Single swaps in a minibinder against shikimate kinase

The target is shikimate kinase from Eubacteriales.

Target sequence: MKQKPKNIILCGFMGSGKTTVGRRLAQKAHMEFIDMDDYIEQREGRTITDIFAQDGEETFRRMETDAARELAGRRGLVIAAGGGTLLRAQNVKIFRKSGVTVLLDTPIGFIQERLKNDTARPLLQKPNRKKVVADLYRKRLPAYCAAADVIVDGSGGADRVAGRVLEQVKRLG

Starting binder sequence: MEEILKSIKNPNFSIKDAYENVELLIKGPTEYIIEVILEILDRVKDEKEYEELSEFIIKLILEKKASQ

Predicted structure:
Amino acid sequence: MKQKPKNIILCGFMGSGKTTVGRRLAQKAHMEFIDMDDYIEQREGRTITDIFAQDGEETFRRMETDAARELAGRRGLVIAAGGGTLLRAQNVKIFRKSGVTVLLDTPIGFIQERLKNDTARPLLQKPNRKKVVADLYRKRLPAYCAAADVIVDGSGGADRVAGRVLEQVKRLG
Amino acid sequence: MEEILKSIKNPNFSIKDAYENVELLIKGPTEYIIEVILEILDRVKDEKEYEELSEFIIKLILEKKASQ
């Protein structure tokens, strides 16, 4: 009898394509796709914004860790991690037990273009948003590199990027 | 790791301290690297120094992964 495949956890900056690549990857690999932020919001019945405002960031980070434990106990998942999820070493360790973490290394130019018309993120509503995004990208990239088992070029269409991810994960065994 | 955390809290923390802390940190467990890198980078206020340090950290991480 065949066992379900190990989980694939997608790491990357906002606008890197985690959700679109993740959905395509799950389809190609016959796996289930889960967006971690959506999972937490559905479980809590509140948006992440409301959780931060009502309970604070540390409460949300604990919810992230609880979600990571729940999902890591399963197999056959493609998980799009939230932008802050894999900046906490505990979550990286939890996911490593049952899966492979893949960084989508998406060039900053693609990220800036994808975020150009974003109206949902307050930090992107400022006149200096291009610099704000670039600064945050540079800050987080070293930690994402440390968290990932594998780094994949995130440029191009979601289908091609998903193909690259699948190829690299197969090489790890 | 206690020495790195104490160094980060020093009011006189310098860019030299940041490089020294990174070199010690990269030799340790991956889980410590992830969280402590962010704290080291937060102490660097000059934009040019920040960019150079961030690139240095990435280089060291990639070298470590290639040697494993």

All structures and binding outcomes here were predicted by a model, and none was measured in an experiment.

The first mutant, T30S, ranked higher than the starting design. In the binder's third helix, T30 had only grazed target R96 and A146, and serine made no lasting contact. Removing a methyl group may have eased the fit at the edge of the interface, though the contacts did not show why. This mutant became the current lead.

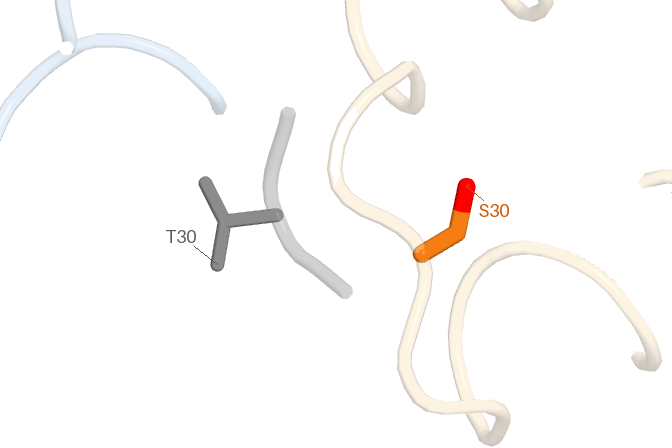
T30S, with the old binder laid onto the new pose and no target residue close enough to draw; close-ups show the old side chain in gray, the new one in orange and target residues in blue. Dashes in these pictures mark polar contacts in a single prediction; the text follows the consensus of the predictions, so the two can differ.

K65W, in the binder's fourth helix, was strongly disfavored by the calculation. Lysine had hydrogen-bonded to the backbone of target C145 and A148, whereas with tryptophan the model could not place the binder reliably. A slender, flexible amine can reach backbone carbonyls that a rigid ring probably cannot. K65 stayed.

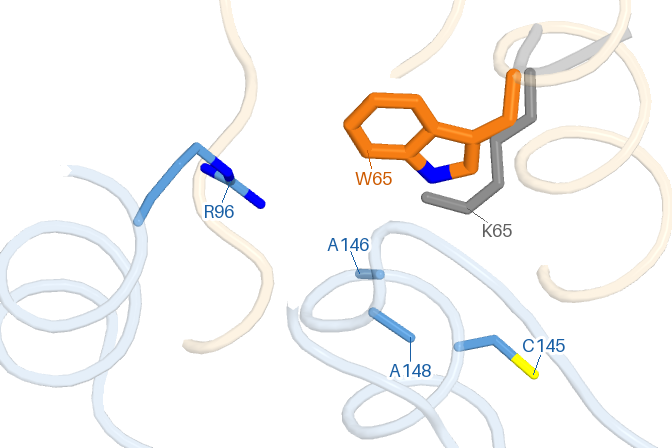
K65W laid onto the earlier design's pose, with target R96, C145, A146 and A148.

L41F, in the third helix, ranked lower than the current lead. Leucine had only brushed target K139 and P142, while phenylalanine packed against both, and binder I37 gained contact with target P142 and A143. However, binder I34 lost target V92 and A146, and binder E35 lost target R88. The ring seemed to improve local packing at a cost further along the helix, and it was dropped.

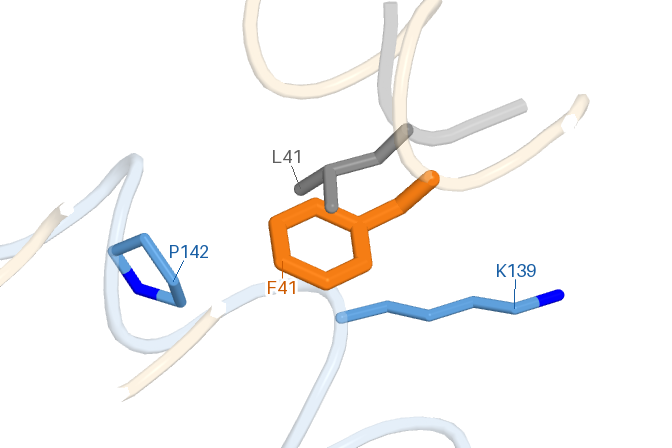
L41F beside target K139 and P142.

E35N also made the binder less likely to bind, by the model. From the third helix, glutamate had lain against target R88 and A89 and hydrogen-bonded to the backbone of A89. Asparagine, shorter and uncharged, barely reached A89. Length, charge or both were probably needed there, and E35 was kept.

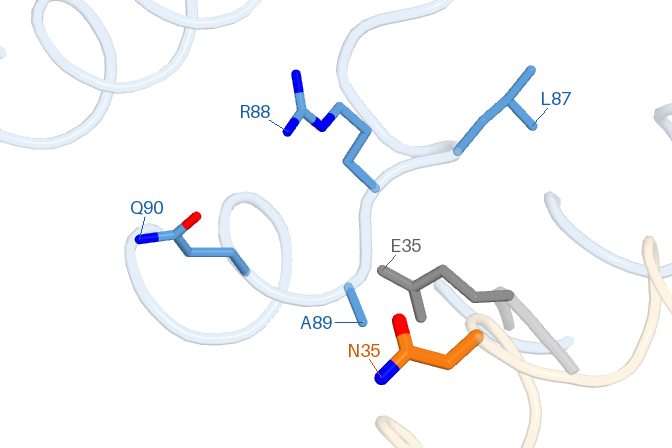
E35N with target L87, R88, A89 and Q90.

I57V, in the fourth helix, was disfavored. Both side chains packed against target P142, and the mutant even added contacts from binder I33 to target A146 and from binder L41 to P142. The contacts therefore did not explain the decline, although a smaller side chain may have covered the proline less fully. Isoleucine remained.

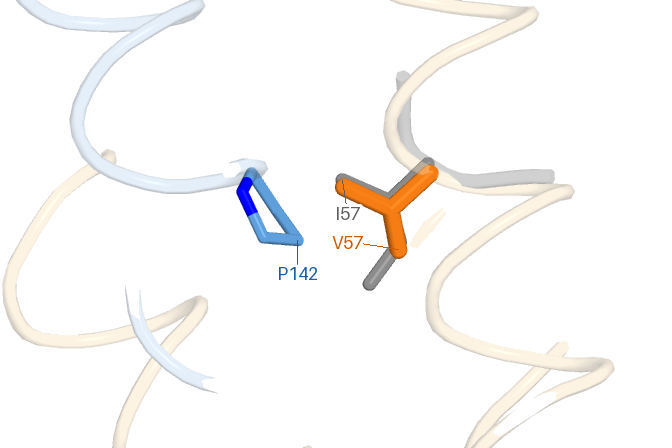
I57V next to target P142.

D42F was expected to be a much weaker binder. Aspartate in the third helix had formed a salt bridge with target K139, and the mutant had no dependable predicted pose. A large nonpolar ring was likely a poor partner for the lysine's charged tip. The swap was discarded.

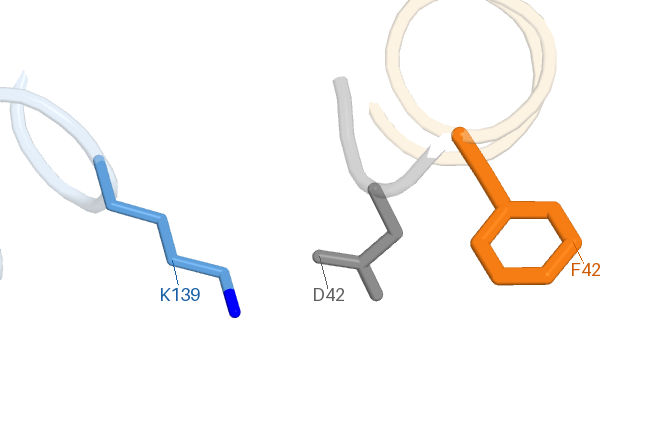
D42F and target K139.

E47R ranked far higher than the current lead. Glutamate, in a binder loop, had formed salt bridges with target K131 and R138 but also lay near the like charge of target D135. Arginine held no steady contact itself. Elsewhere, binder I37 gained packing against target P142, and binder L41 and D42 against target K139. Relief of the repulsion may have let the third helix settle, evidently outweighing two salt bridges. The current lead now carried T30S/E47R.

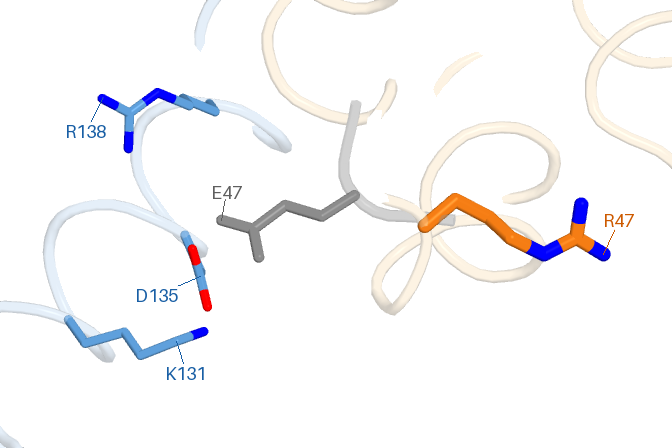
E47R with target K131, D135 and R138.

S54A, in the fourth helix, was less likely to bind, by the model. Serine had rested against target R138 and hydrogen-bonded to its backbone, while alanine only skimmed R138 and P142. Binder L41 gained contact with P142, but binder I37 lost it, binder D42 lost packing on target K139, and binder Y50 lost its hydrogen bond to the backbone of target D135. The small hydroxyl appeared to help position its neighbors, so S54 stayed.

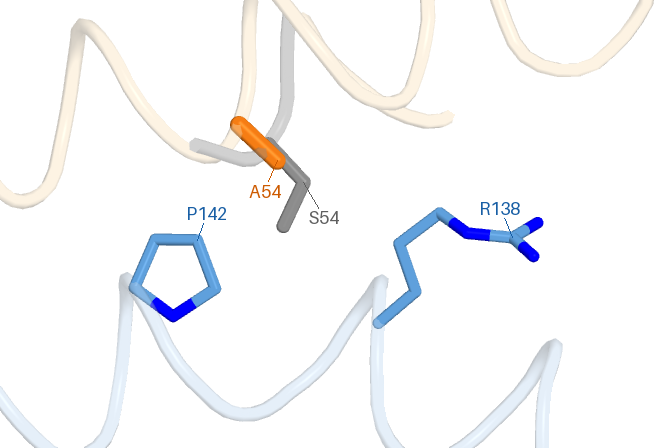
S54A beside target R138 and P142.

I34V ranked lower. From the third helix, isoleucine had covered a nonpolar patch of target L87, A89, V92, A146 and A147. Valine picked up A143 but no longer reached A89 or V92. Despite new packing by binder Y32 and L41, binder Y50 lost target D135 and binder D42 lost packing on target K139. Valine was probably too short to fill the patch, and it was not adopted.

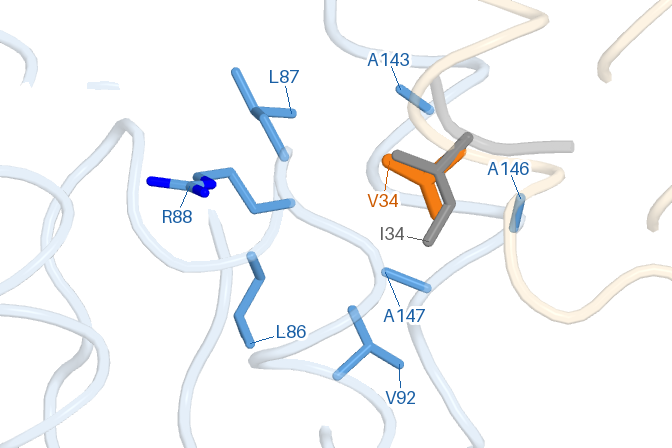
I34V among target L86, L87, R88, V92, A143, A146 and A147.

Y50Q ranked about level with the current lead. In the fourth helix, tyrosine had packed against target D135, R138 and K139 and hydrogen-bonded to the backbone of D135 and K139. Glutamine made only glancing contact with D135 and R138. Meanwhile, binder R47 formed a salt bridge with D135 and lay against the like-charged target K131. That rearrangement may have offset the loss, but with no net gain Y50 was retained.

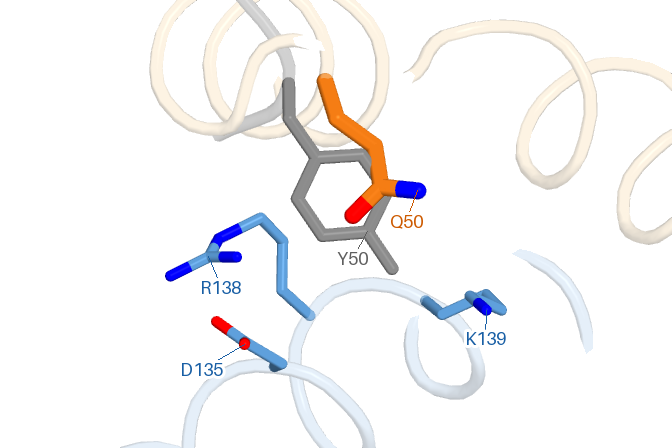
Y50Q with target D135, R138 and K139.

Y32E, in the third helix, made little difference to the calculation. Neither residue was in steady contact with the target. Binder E31 gained a salt bridge to target R96 and binder I33 met target A146, while binder I34 and E35 lost their packing on target A89. These shifts may have canceled out, and the current lead was unchanged.

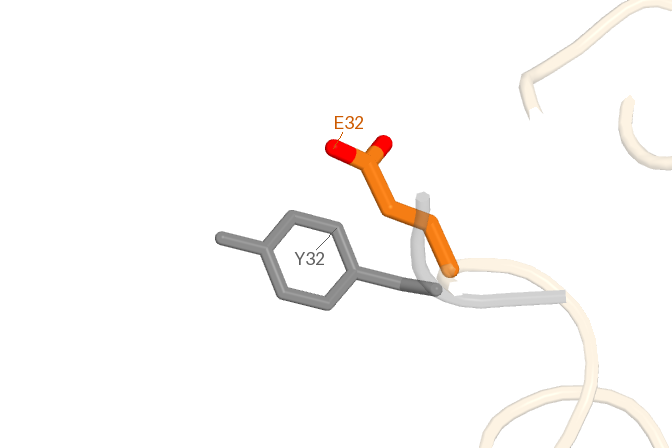
Y32E, with no target residue near enough to draw.

I34F was much less likely to bind, by the model. Phenylalanine kept isoleucine's contacts with target A89, V92, A146 and A147 but lost L87. Binder E35 gained a salt bridge to target K93 while giving up its packing on R88 and its hydrogen bond to A89, and binder L41 replaced I37 against target P142. Together with the valine result, this suggested a patch closely matched to isoleucine's size and shape. I34 stayed.

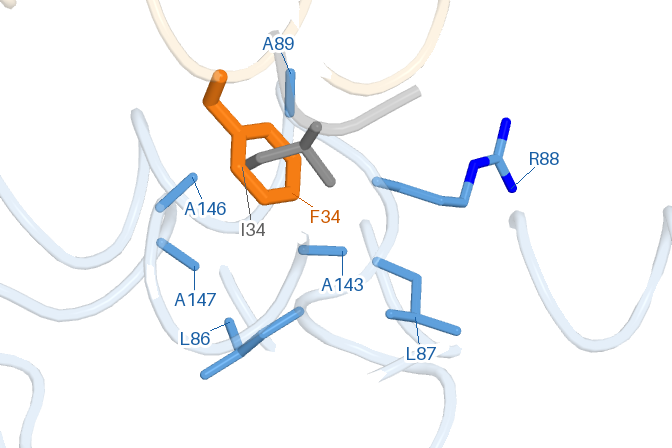
I34F among target L86, L87, R88, A89, A143, A146 and A147.

L41W ranked far lower. Leucine had been packing against target K139, and tryptophan added a hydrogen bond to that residue's backbone and contact with target P142. Yet binder I34 lost target A146, and binder E35 lost both target R88 and the hydrogen bond to A89. As with phenylalanine, extra bulk seemed to pry the other end of the helix from its seat, and the larger ring cost more. Leucine was kept.

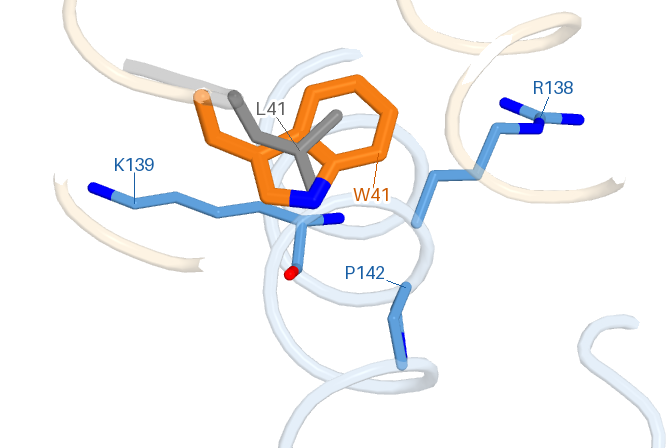
L41W beside target R138, K139 and P142.

I57W was strongly disfavored. Unlike isoleucine, tryptophan did not stay against target P142. New contacts appeared, including a hydrogen bond from binder S30 to target R96, but binder R47 neared the like-charged target K131, binder I34 lost target A89, and binder E35 lost its hold on R88 and A89. With both smaller and larger residues ranking lower, the position appeared to need a close fit, and I57 remained.

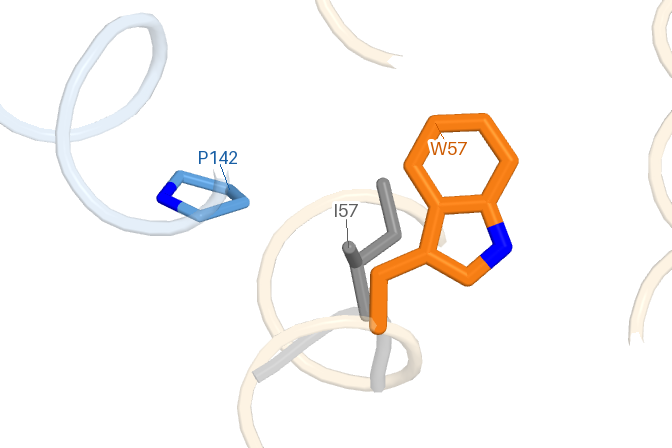
I57W next to target P142.

G28Y was favored by the calculation. Neither glycine nor tyrosine in this binder loop touched the target steadily. Nearby, however, binder S30 came to rest on target A146, and binder E31 packed against target K93 and formed a salt bridge with R96, although binder I34 lost target A89. Replacing a flexible glycine may have steadied the start of the third helix. The current lead became G28Y/T30S/E47R.

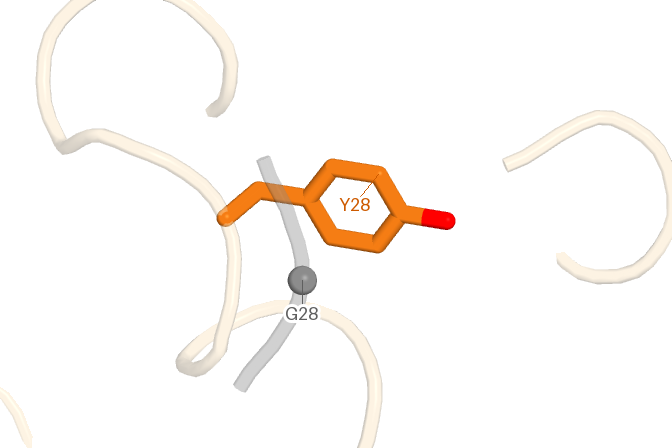
G28Y, with no target residue close enough to show.

D42Q was expected to bind about as well as the current lead. Aspartate had packed against target K139 and formed a salt bridge with it, and glutamine kept the packing while making a hydrogen bond instead. Set beside the phenylalanine result, this implied that a polar partner for the lysine mattered more than a negative charge. D42 was left in place.

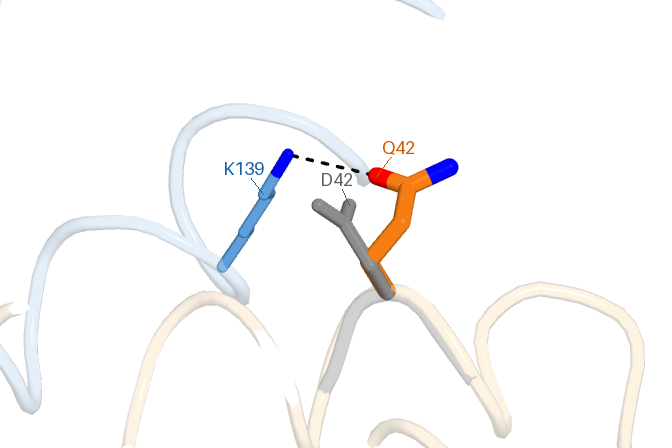
D42Q and target K139.

Y32Q left the ranking essentially unchanged. In the current lead, tyrosine had come to lie against target K93, and glutamine gave up that contact at no evident cost. As the glutamate swap had also suggested, this position seemed to contribute little. The swap was not carried forward.

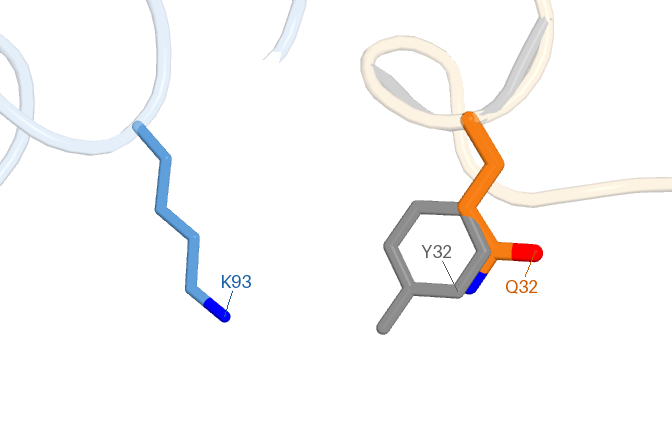
Y32Q beside target K93.

The best design overall was G28Y/T30S/E47R, which ranked far above the start and had a confidently predicted interface.

Final binder sequence: MEEILKSIKNPNFSIKDAYENVELLIKYPSEYIIEVILEILDRVKDRKEYEELSEFIIKLILEKKASQ

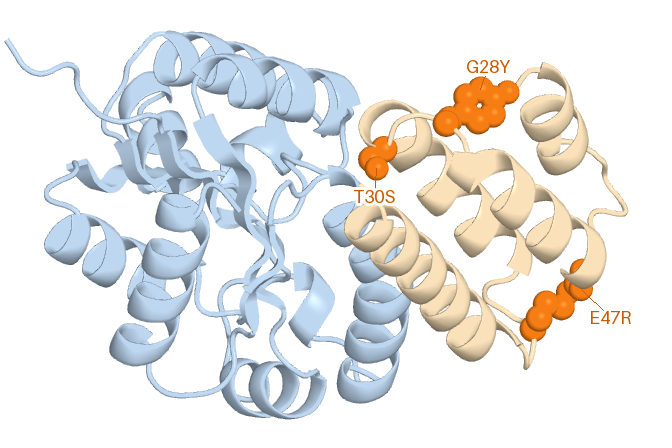
The whole final complex, with the target in pale blue, the binder in pale orange and the side chains that differ from the start as orange spheres.

Against this target, the predictions favored two helices bringing medium-sized aliphatic side chains to a nonpolar surface. Binder I34 fitted the patch of target L87, V92, A146 and A147, while binder L41 and I57 met target P142. Aromatic rings were disfavored at all three positions, even when they added local contacts, and so was valine at 34 and 57. Binder I33, I37, L38, I58 and I61 extended this packing but were never varied.

Around that core, the predictions favored polar side chains able to reach the target's backbone: glutamate at binder position 35 for target A89, serine at 54 for target R138, and lysine at 65 for target C145 and A148. Position 42 suited a polar partner for target K139, either aspartate or glutamine, and not phenylalanine. Binder positions 32 and 50 tolerated the polar replacements tried.

At the margins, the calculation preferred tyrosine to glycine at binder position 28, serine to threonine at 30 and, most strongly, arginine to glutamate at 47, where an acid near target D135 seemed worth avoiding. None of these new side chains made steady target contact when introduced, so the predictions favored edge residues that appeared to help the existing interface settle, while leaving its closely fitted core intact.